A tryptophan in a loop, directly after a run of acidic residues, marked one edge of the site on the target, L-rhamnose mutarotase from Microbacteriaceae. The site also took in an alanine-rich helix and a cluster of aromatic and aliphatic side chains. All structures and binding outcomes described here were computed, not measured.

Target sequence: MTSRPTGETRVRRIAAVIGLPPENRDEYERLHREVWPAVLERIALSHIRNYSIYRHGDTLFSYFEYVGEDFEADMAAMASDPESQRWVSICHPLQRPFPERGEDEWWMRIDEVFHTD

Starting minibinder, 93 residues: QPPVSFKPGMSRAELMAAILELARRYIREMNRGRRRRRRRRNRRRMSRIRLFLSHMSYAQLRALLQELIAAKTPEARRQLIREILRLINSFPI

Folding the sequences together gives this model.
């Protein structure tokens, strides 16, 4: 297979959901108004862009795009980063994972049913 | 199976091998699904744990092995391994 003629970046789109109990809403949203600079830097270093989290009722919806070369390696680098671990240790107790999530999931991955560039 | 021990002066490779052996033992004990599906799932888990460890510093690897060995029950060790898997499968924020 010949190389592509364009400079288009391959984009992997990832969407997921998790519960957010009402008693934790204010704290969770407060934290995300000022995400730590080191966490934002780690996200960028792992080739994640267009990362958004939306809330409706007691459900958080996340979306991000991955534009790197090796998704598993970039996620592992993030998971092993001490500042990212500290951030996650604060956020995970505020969330309530769905019981029907996949094996080993925290956020439940959801299907993409439509996309346009 | 031989006990996994901490020895002063272990190399990075030895620390990783010891942690991976402990993870393998406890993931193997997770009995879910048919044997073939379980083996495939466990291989993916081990591969992800290896990548996670490959990004840790020497001090982090040493501390993690010490924590795993200091755990007083097999359940406490399993819980540590589940935590690693949770971190690896978490979203960034």
């Amino acid at each position: 297979m010949t190389s592509r003629p364009t400079g288009e970046t391959r984009v992997r789109r990832i969407a997921a959901v998790i519960g957010l109990p009402p008693e934790n809403r204010d704290e969770y949203e407060r934290l995300h108004r000022e995400v730590w600079p080191a966490v934002l830097e780690r996200i960028a270093l792992s080739h994640i862009r267009n990362y958004s989290i939306y809330r409706h009722g007691d459900t958080l919806f996340s979306y991000f795009e991955y534009v790197g070369e090796d998704f598993e390696a970039d996620m592992a680098a993030m998971a092993s980063d001490p500042e990212s671990q500290r951030w996650v240790s604060i956020c995970h107790p505020l969330q309530r994972p769905f019981p029907e999530r996949g094996e080993d999931e925290w956020w439940m991955r959801i299907d993409e049913v439509f996309h346009t560039d | 199976q031989p006990p996994v021990s901490f020895k002063p002066g272990m190399s990075r490779a030895e620390l990783m091998a010891a942690i991976l052996e402990l993870a393998r033992r406890y993931i193997r004990e997770m009995n879910r699904g048919r044997r073939r599906r379980r083996r495939r799932r466990n291989r993916r888990r081990m591969s992800r744990i290896r990548l996670f460890l490959s990004h840790m510093s020497y001090a982090q690897l040493r501390a993690l092995l010490q924590e795993l060995i200091a755990a007083k029950t097999p359940e406490a060790r399993r819980q540590l391994i589940r935590e690693i898997l949770r971190l690896i499968n978490s979203f960034p924020i």

The binder's second helix lay along target residues Glu72 to Ser80 and formed salt bridges to Glu72, Glu103 and Asp104. Its fourth helix met the target's loop tryptophan, Trp106, and its C-terminal tail reached into the hydrophobic cluster.

The predicted outcome for F91K, compared with the starting design, was a large loss. Phe91, in the binder's tail, had rested against target Ile14, Ala16, Phe64, Trp107 and Arg109, whereas the lysine variant could not be placed reliably. A positive charge probably suited this largely nonpolar surface poorly.

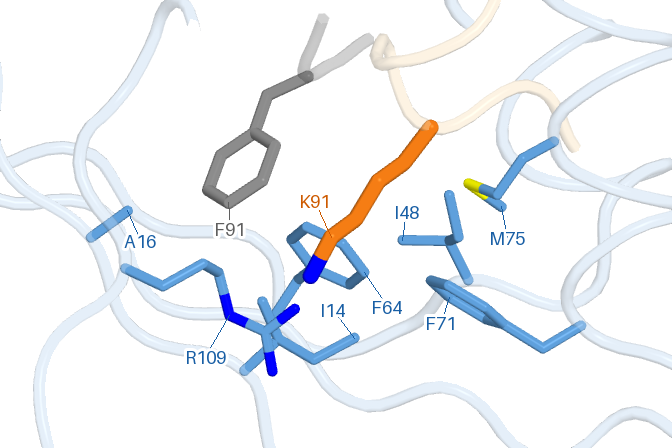
F91K laid onto the earlier pose near target Ile14, Ala16 and Phe64, with the old side chain gray, the new one orange and target residues blue. Here and below, any dashes link polar atoms that lie close in one sampled model; the text follows the consensus of the predictions, so the two can differ.

Judged against the running best, H55I conferred much weaker predicted binding. His55, on the binder's second helix, had covered target Ala76 and Ala77. No dependable structure emerged with isoleucine, although its β-branched shape may have fitted awkwardly between the helices.

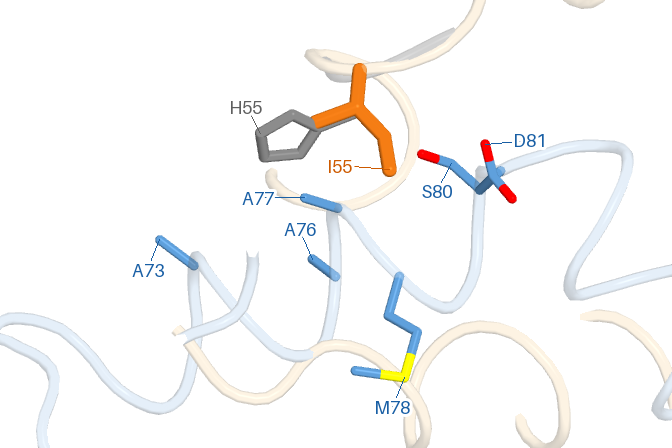
H55I laid onto the earlier pose beside target Ala73, Ala76 and Ala77.

The model estimated that H55K boosted binding. Lysine kept the contacts with target Ala76 and Ala77 and added Ala73, while binder Leu51 gained Ala73 and Ala76. Its flexible methylene chain plausibly lay across the alanines with the charge left in water. This variant became the running best.

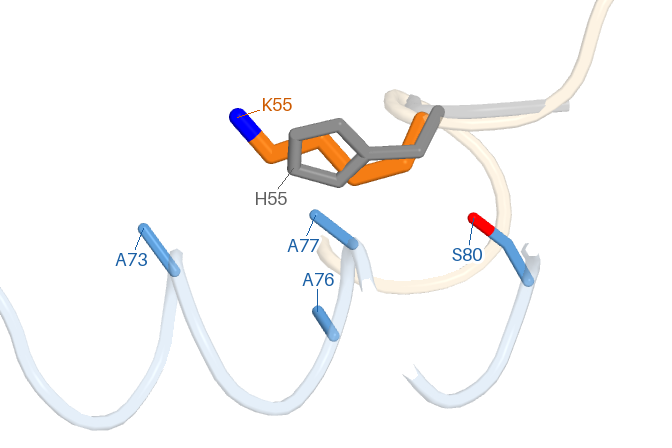
H55K with target Ala73, Ala76, Ala77 and Ser80.

Given K55R+R86K, the binder was expected to bind far worse. Arg55 shifted to target Ala77 and Ser80 and approached the like charge of target Arg42, and binder Leu51 lost its alanine contacts. On the fourth helix, Lys86 retained target Trp106 but gave up His92. Either replacement could have been responsible.

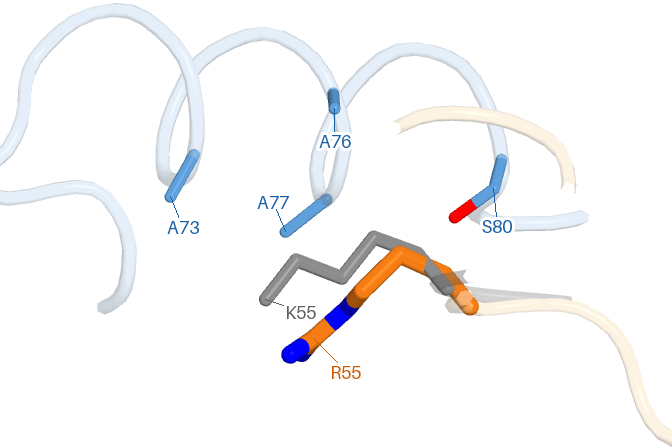
K55R with target Ala76, Ala77 and Ser80.

With R86M, the modelled binder engaged the target far more readily. Arginine had lain against target His92 and Trp106; methionine lay against Glu105 and Trp106, and binder Leu85 and Leu87 picked up target Asp104 and Ala79, respectively. Despite the loop's acidity, nonpolar packing apparently counted for more here than positive charge. Met86 was carried forward with Lys55.

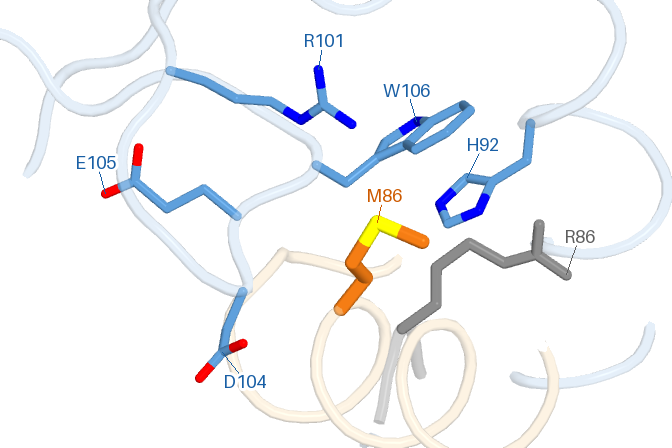
R86M with target His92, Glu105 and Trp106.

The S90Y change hurt predicted binding. Ser90, in the binder's tail, had touched target Trp106, but tyrosine reached instead to Ile14 and Arg109, and binder Pro92 lost target Met78. The large ring may have displaced the tail.

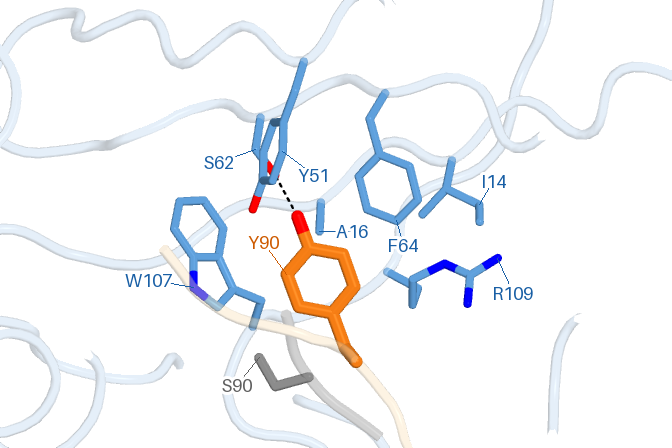
S90Y with target Ile14, Trp107 and Arg109.

For L87I+S90Q, the computed outcome against the running best was a loss. Leu87 on the fourth helix had spanned target Ala79, Gln85 and Val88, of which isoleucine kept only Ala79. Binder Gln90 traded target Trp106 for Val88. The effects of the two replacements could not be separated.

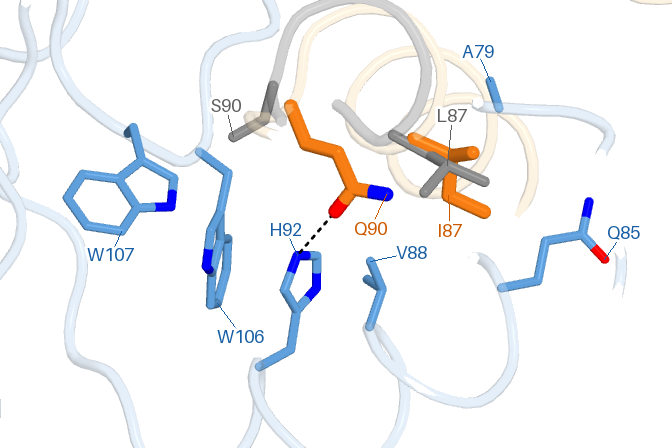
L87I+S90Q with target Ala79, Gln85, Val88 and Trp106.

Relative to the running best, I88W conferred sharply diminished binding in the model. Ile88 on the fourth helix had only grazed target Met75 and Ala79, whereas tryptophan pressed against Met75 and Ala76 and hydrogen-bonded to Glu72. These added contacts did not explain the loss.

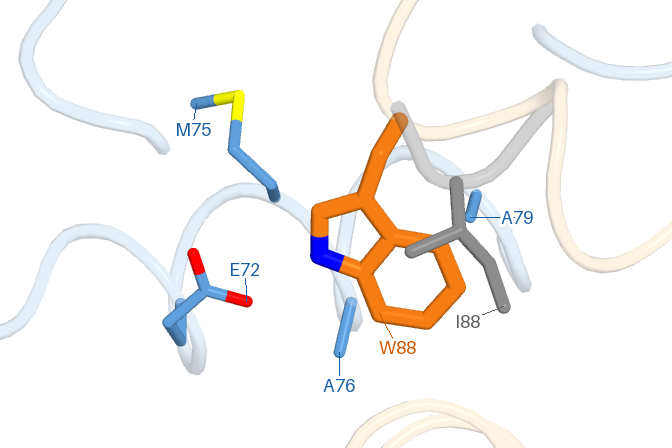
I88W with target Glu72, Met75, Ala76 and Ala79.

S90K was estimated to weaken binding greatly. Lysine preserved the serine's contact with target Trp106 and added target His92, so no lost contact accounted for the result. As with tyrosine and glutamine, a larger side chain may have been hard for this part of the tail to accommodate.

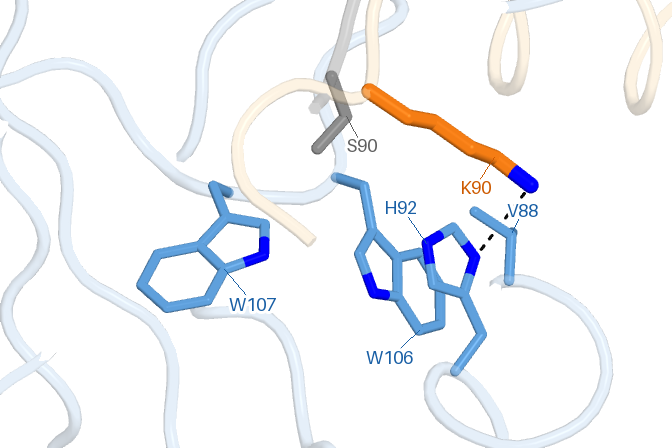
S90K with target His92, Trp106 and Trp107.

A binder given F52L+K55I was predicted to bind much worse. On the second helix, Leu52 met target Ala79 and Ser80 just as phenylalanine had, and Ile55 added Ser80 to the lysine's Ala76 and Ala77. The contacts offered no clear cause, though the earlier isoleucine variant cast suspicion on position 55.

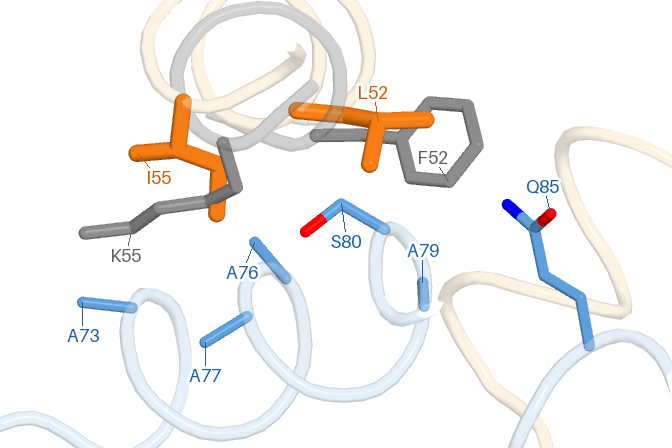
F52L+K55I with target Ala76, Ala77, Ala79 and Ser80.

Carrying I93W, the modelled binder bound about as before. The terminal isoleucine had nestled against target Ile43, Tyr51 and Trp87, and tryptophan also reached His32, Val39, Val88 and Cys91. Binder Leu87 and Pro92, however, lost target Ala79 and Met78, perhaps offsetting the extra packing. Ile93 was retained.

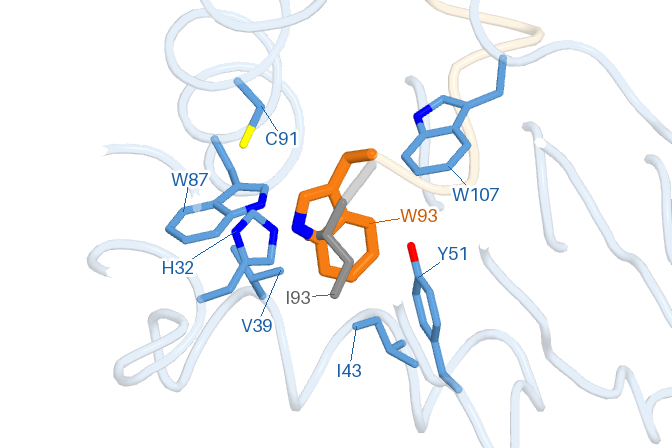
I93W with target His32, Ile43, Tyr51 and Trp87.

The K55I change, made alone, hurt predicted binding severely. Isoleucine again touched target Ala76, Ala77 and Ser80, while binder Arg48 lost its salt bridge to target Glu72 and binder Leu87 left Ala79 and Val88. This replacement was thus enough for a large loss, possibly because a branched side chain altered how the helix sat.

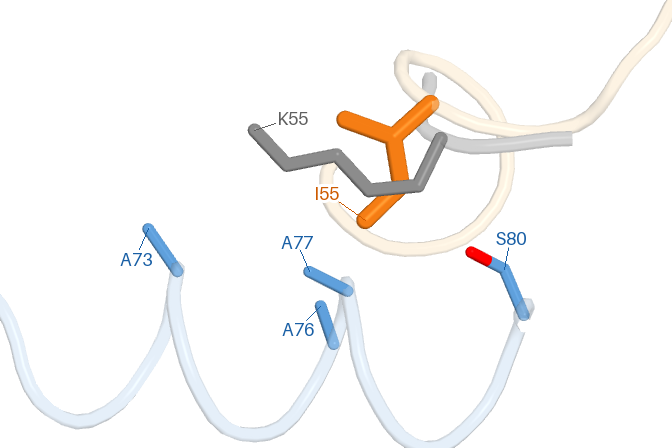
K55I with target Ala76, Ala77 and Ser80.

The computed outcome for N31K, set against the running best, was a wash. Neither asparagine nor lysine at this binder loop position made lasting contact with the target, and the replacement was not kept.

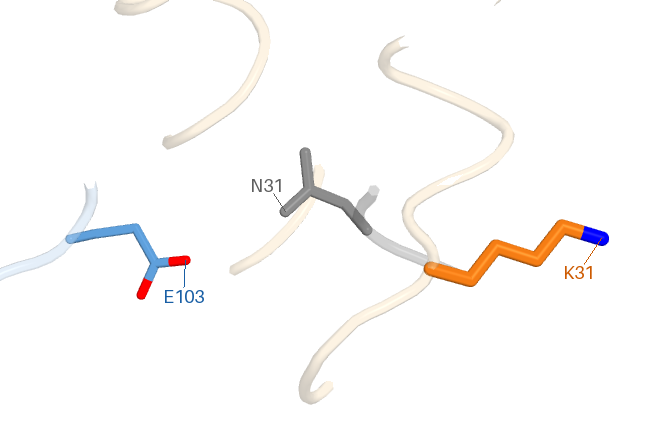
N31K with target Glu103.

Judged against the running best, F91R conferred far poorer predicted binding. Phenylalanine had contacted target Ile14 and Phe64; arginine contacted Phe64 and Trp107, and binder Leu87 lost target Ala79. Together with the lysine variant, this suggested that a long, charged side chain could not stand in for the nonpolar ring.

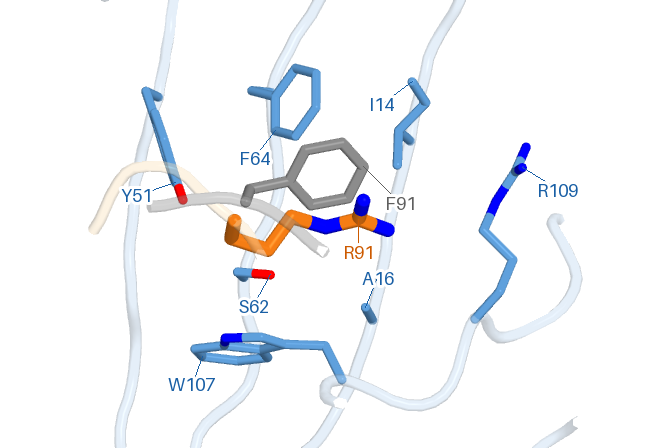
F91R with target Ile14, Phe64 and Trp107.

The model estimated that M86W+P92H strengthened binding. Binder Trp86 kept the methionine's partners, target Glu105 and Trp106, added Asp104 and hydrogen-bonded to the Glu105 backbone. In the tail, where proline had touched target Met78, binder His92 hydrogen-bonded to target Ser62 and leaned on Trp107. Both new rings offered a flat face and a polar nitrogen, so either might have supplied the gain. Both entered the running best.

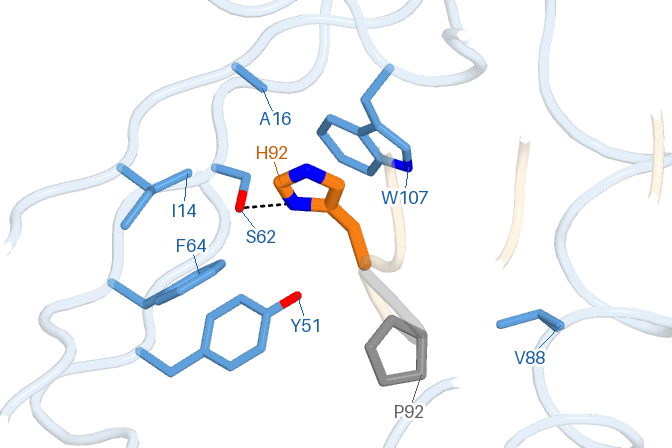
P92H with target Ser62, Phe64 and Trp107.

Given R48K+K55H, the binder was expected to bind about the same. The salt bridge from binder Arg48 to target Glu72 dwindled to a glancing contact, and His55 lost target Ala73. Binder Trp86 and Leu87 gained target His92 and Gln85, which may have compensated. Arg48 and Lys55 stayed.

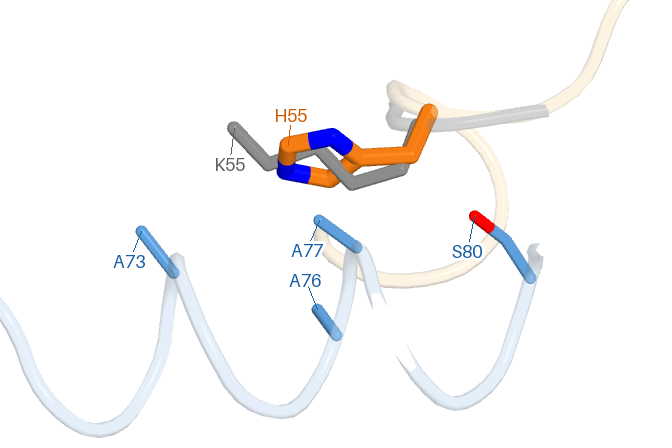
K55H with target Ala73, Ala76 and Ala77.

With L51N, the modelled binder bound less readily. Leu51 on the second helix had covered target Glu72, Ala73 and Ala76; asparagine kept Ala76 and hydrogen-bonded to the Glu72 backbone. That bond apparently did not repay the lost nonpolar packing.

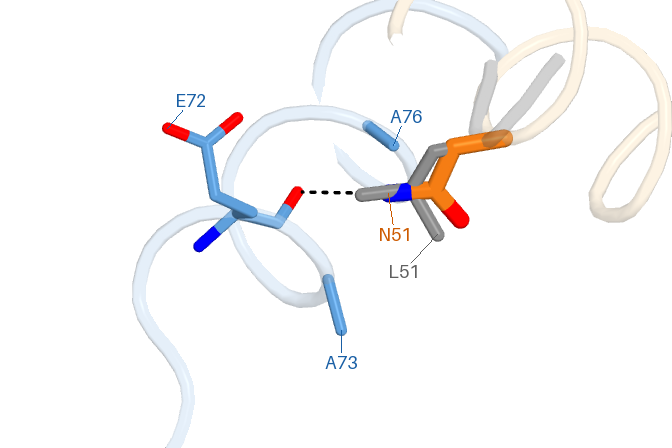
L51N with target Glu72, Ala73 and Ala76.

The S90K+I93H change hurt predicted binding badly, and the complex could not be modelled with confidence. Binder Ser90 had hydrogen-bonded to the backbone of target Trp106 and Trp107, while binder Ile93 had sat among target His32, Val35, Ile43, Tyr51 and Trp87. Since S90K alone had already been costly, the histidine's part remained uncertain.

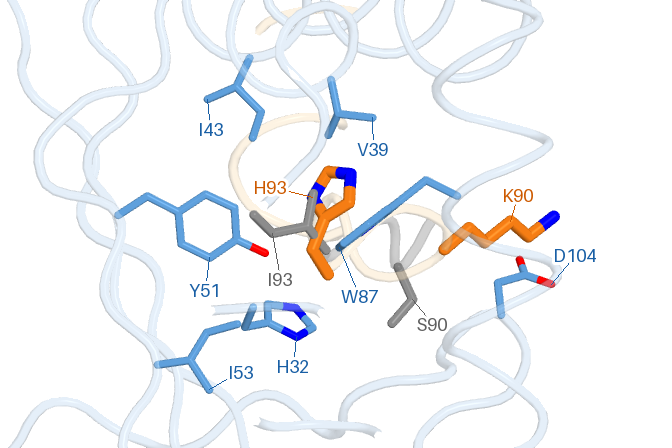
S90K+I93H laid onto the earlier pose near target His32, Ile43, Tyr51 and Trp87.

For F52L alone, the predicted outcome was essentially level with the running best. Leucine reproduced the phenylalanine's contacts with target Ala79 and Ser80, suggesting that this spot did not require an aromatic ring. Phe52 was retained.

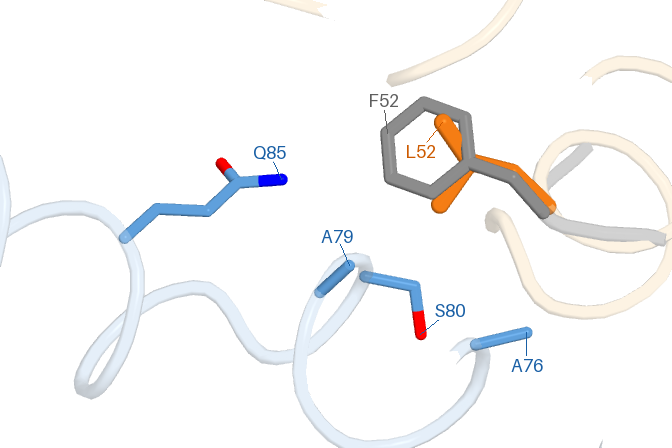
F52L with target Ala79 and Ser80.

The best design overall carried H55K+R86W+P92H relative to the start. It was predicted to bind far better than the starting design, with a confidently modelled interface.

Final sequence: QPPVSFKPGMSRAELMAAILELARRYIREMNRGRRRRRRRRNRRRMSRIRLFLSKMSYAQLRALLQELIAAKTPEARRQLIREILWLINSFHI

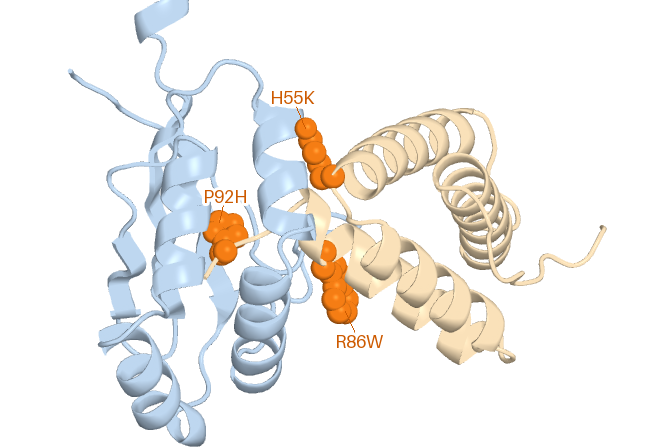
The whole final complex, with the target pale blue, the binder pale orange and side chains that differ from the start as orange spheres.

Along the target's alanine-rich helix, the predictions favored nonpolar contact from the binder: leucine at 51, phenylalanine or leucine at 52, and lysine at 55, where histidine was workable and isoleucine consistently costly. At the target's acidic loop, binder Arg41 and Arg45 supplied salt bridges that were never tested by replacement, while position 86 did better with an uncharged side chain against target Trp106, either methionine or, alongside binder His92, tryptophan.

In the binder's tail, the predictions favored a small serine at 90, phenylalanine at 91 (which in the final complex had shifted to target Met78, Ser84 and Val88), and a hydrophobic isoleucine or tryptophan at 93. They argued against positive charge at 91, larger side chains at 90, tryptophan at 88 and asparagine at 51, even where such replacements made new contacts.